# Mutating a nanobody against a bacterial acetyltransferase

The target is a bacterial protein containing a GNAT acetyltransferase domain. Its site combines a helix, an adjoining loop and nearby strands.

Target sequence: MMIYRELYLDEINPELFSNFQRRQNVTKCFRKVDGEWLIKDIAFVDDWAEQEYEELNEYLKNTITTNGLVVGAFVDGKLKGFASIEATLFGKHNQYMDLSNIHVSQDLRGKGIGKELFQRAKAYAKKHGAQKLYISAHSAIESQAFYRAMGCVEAEEYSKEHVEKEPCDCQLECRL

Starting nanobody: EVQLVESGGGLVQAGGSLRLSCVASGITGPLLFMAWYRQPPGNERDWVATIIGDYLDYADSVKGRFTVSRDNAKNTLYLQMNSLEPEDTATYYCWDFIRNIWGQGTLVTVSS

Modelled complex:
């Protein structure tokens, strides 16, 4: 049984992720070279160890305590997907809210969970006054395919913070 | 300037097939970063398929029935649509998502 719901501060702990599989096998990535987007053969496994989960827990707690949203997808009571949306509007016209996390457990990918989480993030952002979601997106082609299927385009206004912190990410936006 | 023009739409009976074309002009390289979308009457645009280099992905509703292909010599993207159903009725658009350029669309009507 699948349930989507908001997470609360007291749920954000290492046990929450005990059945979550981050693992992403990456073979090709987008890279911007001399102003042009290219596909490069860049192979790695993206996964989380204990430290990454600790950092994620602190990040999600901060999202909640600063009035953002963390939504979870639960299958048989186990967290299998989540998204986080930061409350702060930014950009020259306060047009953006940041979709700071969206992940689906490896064992449940391809079942529409990511789409539902994305749609809920859009609804939240629209309700709270944004015109667009901002996504500093993983450059793997599968991740990019997901965001383009959600209707994302290259952001018209790049976030300096995201560009500096995630220089290999693709800076995207999605109209609400 | 880059332009995309779709063609090949029309009226077809359920179970039939159509091949749509999306011809790009004003581009000097291969069509690497493309998608097909469709807009059913009275609805928003829905994603159909994406091509990124040799990577292909399809919406669940069209998997096994629709196939995307590319002819770089003709700067043309194709959507082969088989086993068409009335719910496939829509205006079909091609999208260059790096340049954020949409074609004008081609109408497909599937009658029962």
């Amino acid at each position: 049984m699948m349930i989507y719901r908001e997470l609360y501060l007291d749920e954000i702990n290492p046990e929450l992720f005990s059945n979550f599989q981050r693992r992403q096998n990456v073979t090709k990535c987008f890279r911007k070279v001399d102003g042009e987007w290219l596909i490069k053969d860049i192979a790695f496994v993206d996964d989380w160890a204990e430290q990454e989960y600790e950092e994620l827990n602190e990040y999600l707690k901060n999202t909640i305590t600063t009035n953002g949203l963390v939504v979870g997808a639960f299958v048989d009571g186990k967290l299998k997907g989540f998204a986080s949306i930061e409350a702060t509007l930014f950009g020259k016209h306060n047009q953006y809210m940041d979709l700071s996390n969206i992940h689906v457990s490896q064992d449940l990918r391809g079942k529409g969970i990511g789409k539902e989480l994305f749609q809920r993030a859009k609804a939240y952002a629209k309700k709270h006054g944004a015109q667009k979601l901002y996504i500093s997106a993983h450059s793997a082609i599968e991740s990019q395919a997901f965001y383009r299927a959600m209707g994302c385009v290259e952001a018209e206004e790049y976030s300096k913070e995201h560009v500096e912190k995630e220089p290999c990410d693709c800076q995207l936006e999605c109209r609400l | 300037e880059v332009q995309l023009v779709e063609s090949g739409g029309g009226l077809v009976q359920a179970g039939g097939s159509l091949r749509l074309s999306c011809v790009a002009s004003g581009i000097t390289g291969p069509l690497l970063f493309m998608a097909w979308y469709r807009q059913p009457p009275g609805n928003e645009r829905d994603w159909v398929a994406t091509i990124i280099g040799d990577y292909l992905d399809y919406a669940d509703s069209v998997k096994g029935r629709f196939t995307v292909s590319r002819d770089n010599a003709k700067n043309t993207l194709y959507l082969q649509m088989n086993s068409l159903e009335p719910e496939d009725t829509a205006t079909y658009y091609c999208w260059d998502f790096i340049r954020n350029i949409w074609g004008q669309g081609t109408l497909v009507t599937v009658s029962s």

Numbering is sequential along each chain and follows no antibody scheme. On the target, the helical part of the site spans Ile141 to Met150, the loop runs from Gly151 to Val153, and the strands supply Lys28, Phe30 and Trp37 to Ile39.

All structures and effects here are computed, and none has been confirmed by experiment. Each mutant is made from and compared with the working design, the best sequence so far.

1. F97Y and I98L, both in CDR3, give a large predicted loss. The nanobody's Phe97 lies against target Arg148 and hydrogen-bonds to it through its own backbone, while Ile98 touches target Trp37. The mutations merely add a hydroxyl and move a branch, yet no reliable binding arrangement emerges. Either could be responsible.

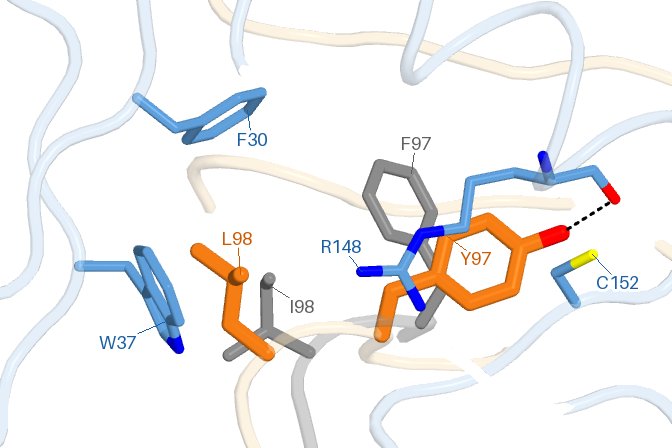
F97Y and I98L near target Phe30, Trp37 and Arg148, with old side chains gray, new ones orange and target residues blue. Each close-up shows one of several predicted models, with close polar atoms joined by dashes; the text follows the consensus of the predictions, so the two can differ.

2. With W95H in CDR3, predicted affinity is lower. Trp95 covers target Gly151 and Val153, whereas the smaller histidine hydrogen-bonds to target Arg148. The nanobody shifts, and its framework Tyr37 loses hydrogen bonds to the backbone of target Ala149 and Gly151. The new bond apparently cannot replace a broad ring resting on the loop.

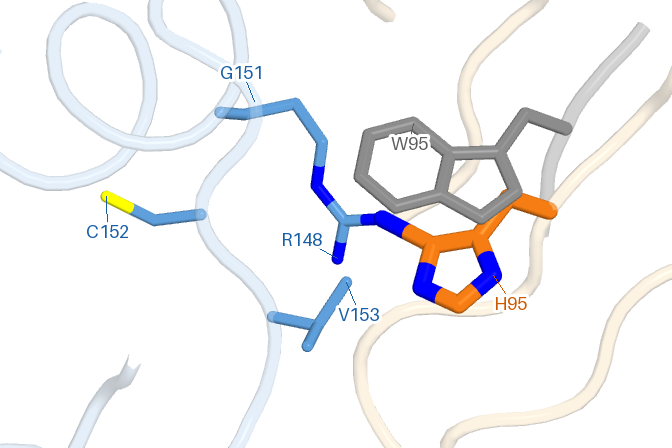
W95H with target Arg148, Gly151 and Val153.

3. The CDR2 pair I52N and Y55T is predicted to bind far more weakly. Ile52 sits among target Phe30, Ile39, Ile141 and Ala145, and Tyr55 rests on target Ile141, Glu142 and Ala145. No dependable complex is modelled, perhaps because smaller, polar side chains cover this largely hydrophobic patch poorly.

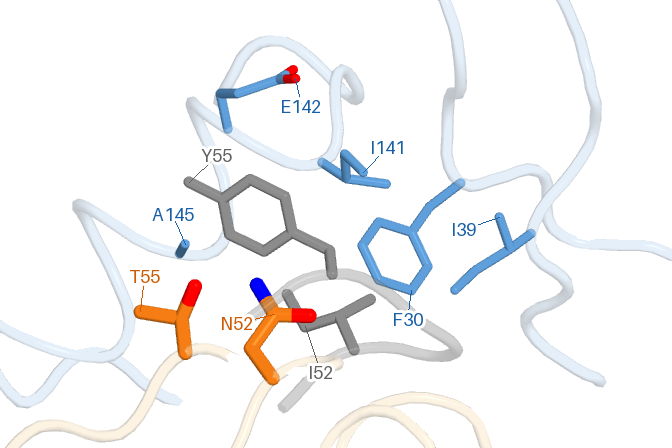
I52N and Y55T with target Phe30, Ile39, Ile141, Glu142 and Ala145.

4. I52T alone brings a large predicted loss. Threonine keeps isoleucine's branching but is shorter and presents a hydroxyl to the same nonpolar target residues. The nanobody's placement becomes uncertain, suggesting that branching is not enough here.

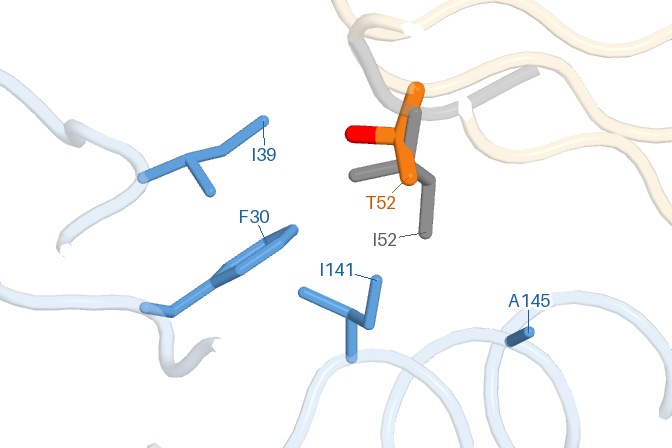
I52T laid onto the working design's pose, with target Phe30, Ile39, Ile141 and Ala145.

5. G53A with I98T is predicted to bind much worse. Gly53 in CDR2 only grazes target Ile39, while Ile98 meets target Trp37. The mutant has no trustworthy pose. Alanine might restrict the loop, or threonine might suit the aromatic neighbour poorly, but the pair cannot tell us which.

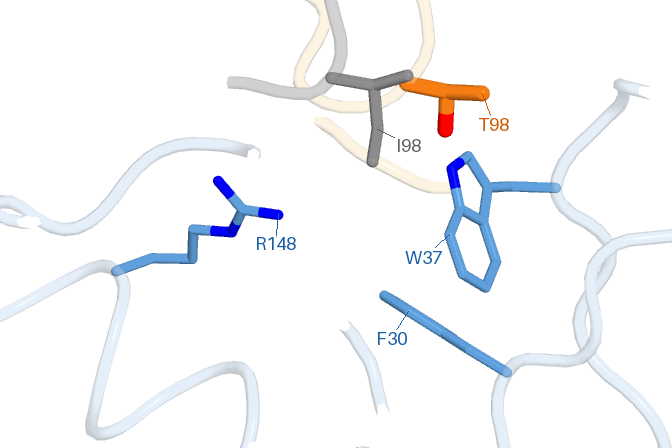
I98T with target Phe30, Trp37 and Arg148.

6. Y55K lowers predicted affinity sharply. Lysine could in principle pair with target Glu142, but it gives up the ring lying against target Ile141 and Ala145. No convincing complex is modelled, so a nearby opposite charge seems insufficient.

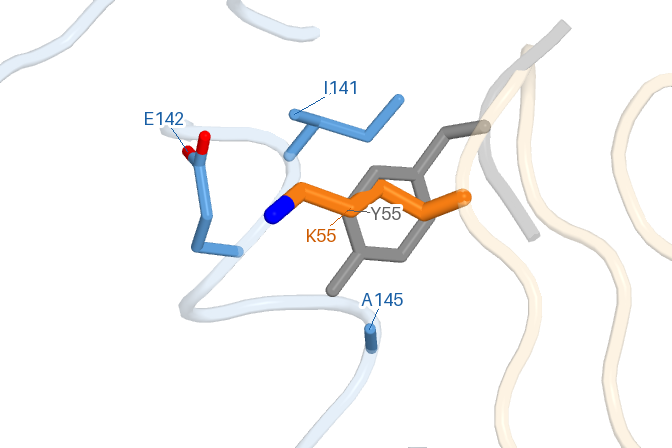
Y55K with target Ile141, Glu142 and Ala145.

7. For F97I, the predicted loss is large, and the nanobody cannot be placed reliably. Isoleucine is still hydrophobic, but it lacks a flat ring, which probably suits the long side chain of target Arg148 better.

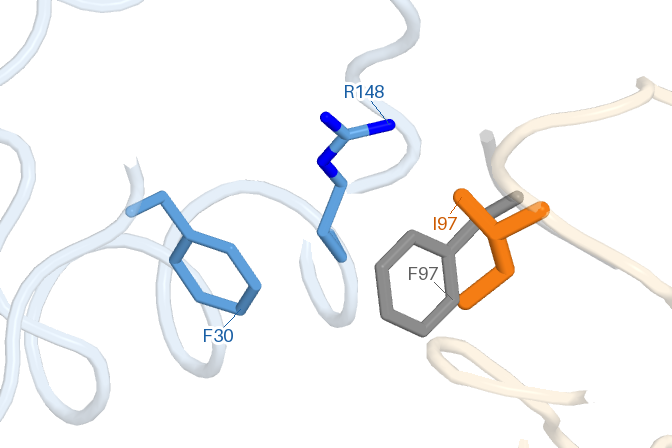
F97I with target Phe30 and Arg148.

8. N100F in CDR3 is predicted to bind far worse. Asn100 touches target Val153, which might seem to invite a hydrophobic partner. Yet phenylalanine leaves the pose uncertain, possibly because its ring is too bulky here.

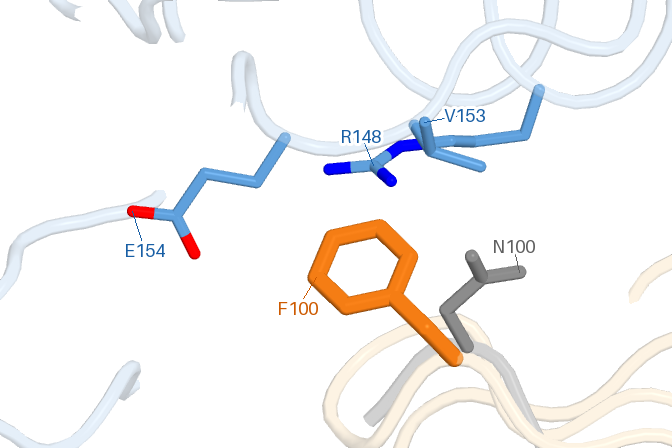
N100F laid onto the working design's pose, with target Arg148, Val153 and Glu154.

9. F33G with Y55R is predicted to bind more tightly and becomes the working design. In CDR1, Phe33 touched target Phe30 and Ile39, whereas glycine makes no lasting contact. Arg55 keeps target Ile141 and Glu142 but lets go of Ala145. Nearby, the nanobody's Leu32 reaches target Ile39, Ile98 reaches target Phe30, and Ile52 trades target Ile39 for Gln144. Removing the ring may let its neighbours settle, and arginine may complement the glutamate, though neither mutation is tested alone.

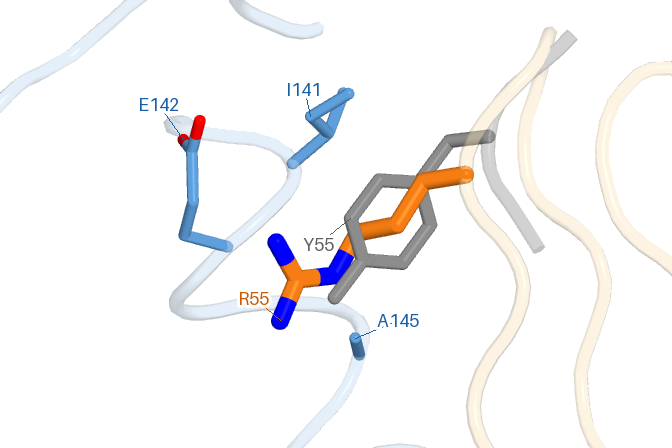
Y55R with target Ile141, Glu142 and Ala145.

10. I52Y produces a large predicted loss. Ile52 now fits among target Phe30, Ile141, Gln144 and Ala145. With tyrosine there is no credible pose, which suggests that the space cannot take a large ring.

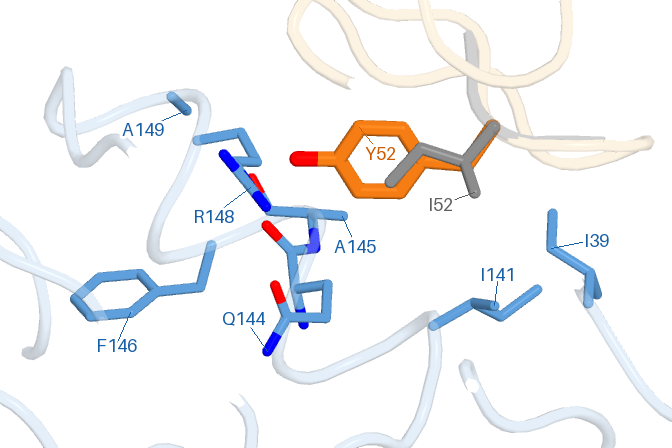
I52Y laid onto the working design's pose, with target Ile39, Ile141, Gln144 and Ala145.

11. R55V and D57E, both in CDR2, make predicted affinity much lower. Valine still touches target Ile141 and Glu142, and Glu57, like Asp57, only brushes target Ala145. The nanobody's Ile52 loses target Ile141. Removing a positive charge near target Glu142 may also matter, but the contacts hardly explain so large a drop.

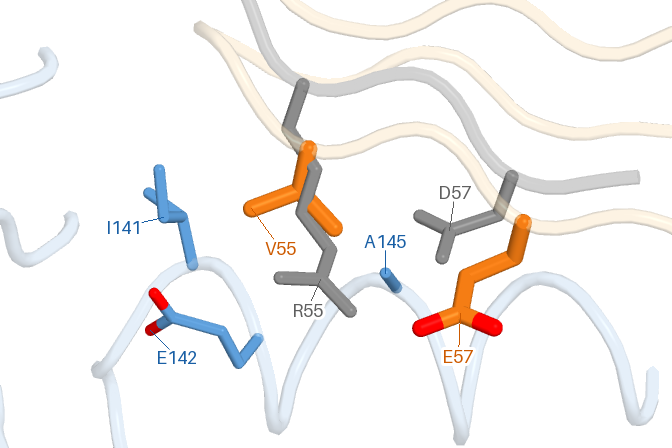
R55V and D57E with target Ile141, Glu142 and Ala145.

12. I52L is predicted to bind much more weakly. Leucine keeps isoleucine's partners and adds target Ile39, while the nanobody's Asp54 gains a salt bridge to target Lys28. These contacts do not account for the result. Together with the threonine and tyrosine mutants, it suggests that isoleucine's exact shape matters.

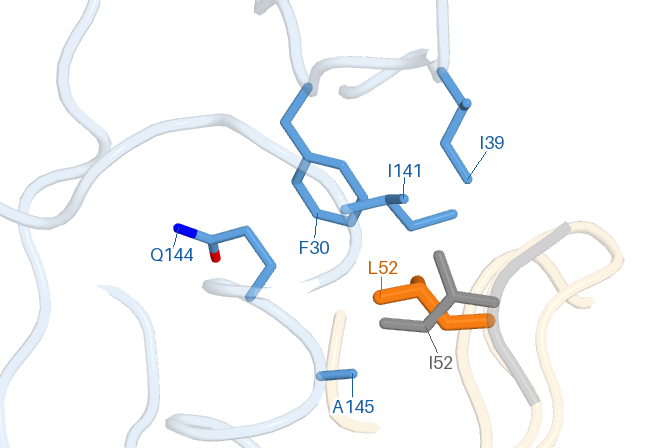
I52L with target Phe30, Ile39, Ile141, Gln144 and Ala145.

13. N100S leads to a predicted loss. The shorter serine no longer stays against target Val153, and the nanobody's Trp95 loses target Gly151. Since phenylalanine also fared poorly, an intermediate size may best support this edge of the interface.

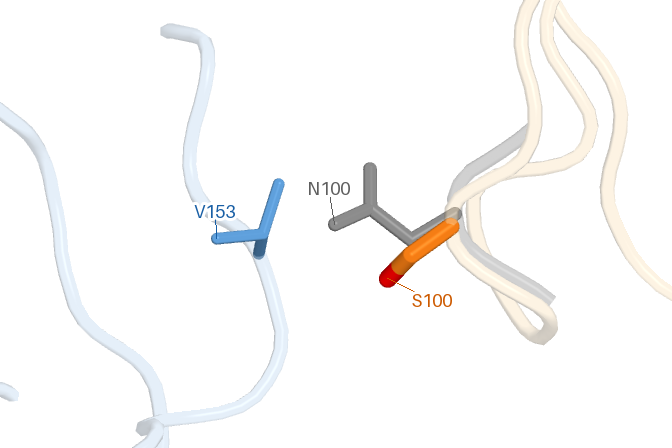
N100S with target Val153.

14. R55Y with N100D is predicted to bind worse. Tyrosine regains target Ala145 and the nanobody's Ile52 regains target Ile39, but Asp100 scarcely reaches target Val153. Both mutations make the nanobody more negative, which may be unfavorable near acidic target residues. Their effects cannot be separated.

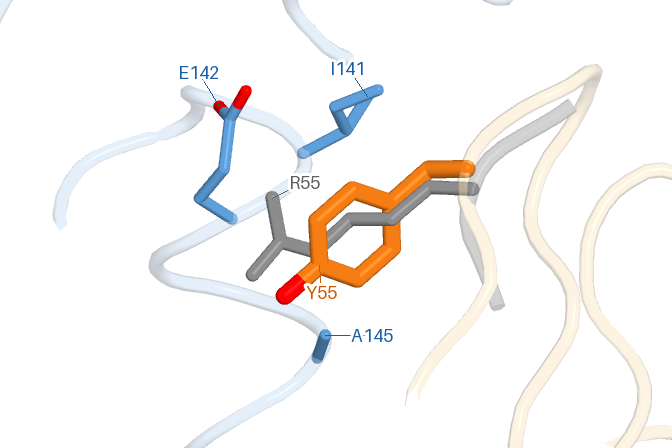
R55Y with target Ile141, Glu142 and Ala145.

15. Predicted affinity falls steeply with F97G, and no reliable pose remains. Glycine could still offer a backbone hydrogen bond to target Arg148, but it has no side chain to lay against it and may loosen CDR3.

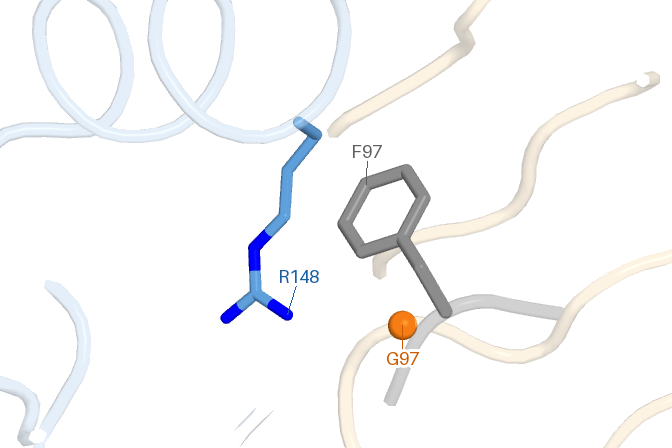
F97G with target Arg148.

16. R55S plus F97M is predicted to bind far more weakly. Serine loses steady contact with the target helix, while methionine preserves the packing and backbone bond with target Arg148. The nanobody's Leu32 gains target Phe30, and Asp54 pairs with target Lys28. However, framework Tyr37 loses its bonds to the backbone of target Arg148 and Ala149, and framework Trp47 leaves target Ala149. That weakened framework contact may outweigh the additions.

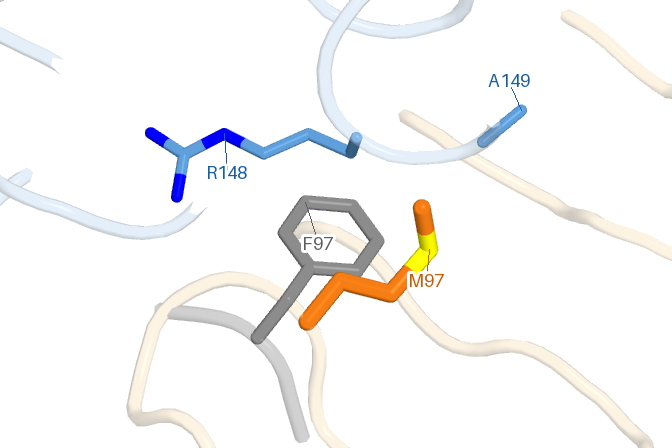
F97M with target Arg148 and Ala149.

17. G53D gives a predicted gain and becomes the working design. Where glycine only skimmed target Ile39, aspartate lies against target Lys28 and forms a salt bridge with it. No other contact changes, so the benefit probably comes from adding a charge pair without disturbing the existing fit.

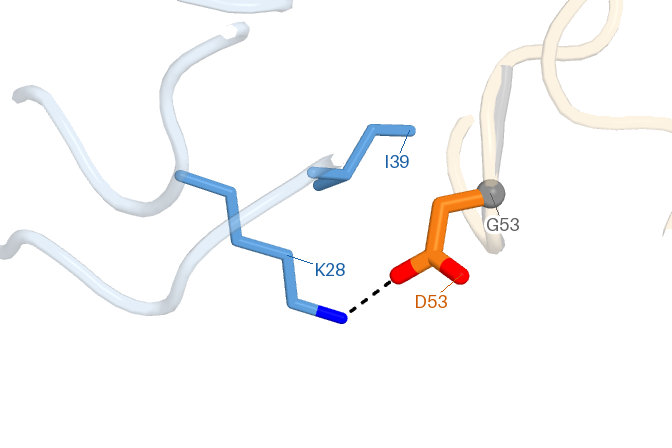
G53D with target Lys28 and Ile39.

18. I98Q is predicted to bind much worse. Isoleucine touches target Phe30 and Trp37. Glutamine keeps Trp37 and hydrogen-bonds to its backbone, but gives up Phe30. The nanobody shifts and makes some new contacts, while its Tyr37 loses bonds to target Ala149 and Gly151 and its Arg55 leaves target Ile141. As with W95H, new polar bonds appear to cost the original seating.

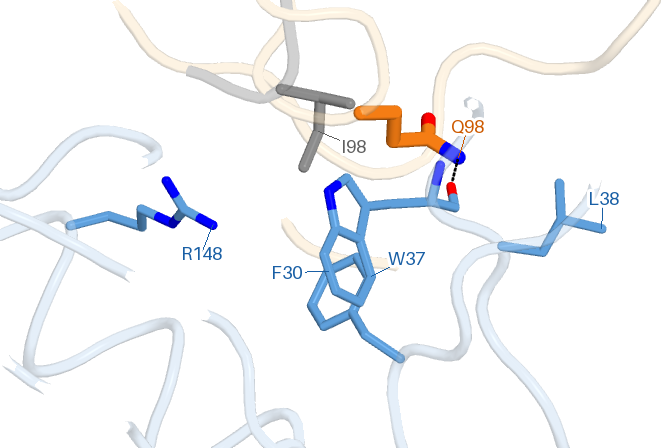
I98Q with target Phe30, Trp37, Leu38 and Arg148.

The best design overall is mutant 17, carrying F33G, G53D and Y55R. Its interface is modelled with confidence, and it is predicted to bind far more tightly than the starting nanobody.

Final nanobody: EVQLVESGGGLVQAGGSLRLSCVASGITGPLLGMAWYRQPPGNERDWVATIIDDRLDYADSVKGRFTVSRDNAKNTLYLQMNSLEPEDTATYYCWDFIRNIWGQGTLVTVSS

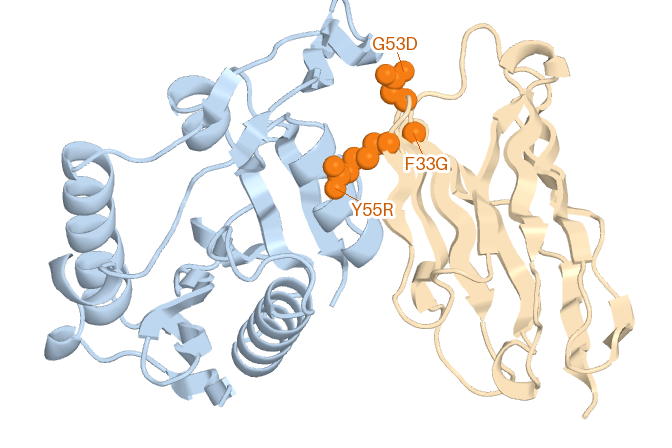
The final complex, with the target pale blue, the nanobody pale orange and side chains that differ from the start as orange spheres.

Against this target, the predictions favor a closely fitted nonpolar centre with complementary charges at its edge. In the nanobody, that means isoleucine at 52 between target Phe30 and the helix, phenylalanine at 97 against target Arg148, and isoleucine at 98 beside target Phe30 and Trp37. Trp95 and the mid-sized Asn100 cover the target loop around Val153, while framework Tyr37 and Trp47 hold the end of the helix.

At the edge, the predictions favor aspartate at 53 facing target Lys28. They also favor arginine at 55 beside target Glu142 together with glycine at 33, a benefit seen only as a pair. They disfavor resizing or reshaping residues 52, 97 and 100, and polar replacements at 95 or 98 that pull the nanobody's Tyr37 away from the target backbone. Extra contacts alone are a poor guide, since several mutants gain them and are still predicted to bind worse.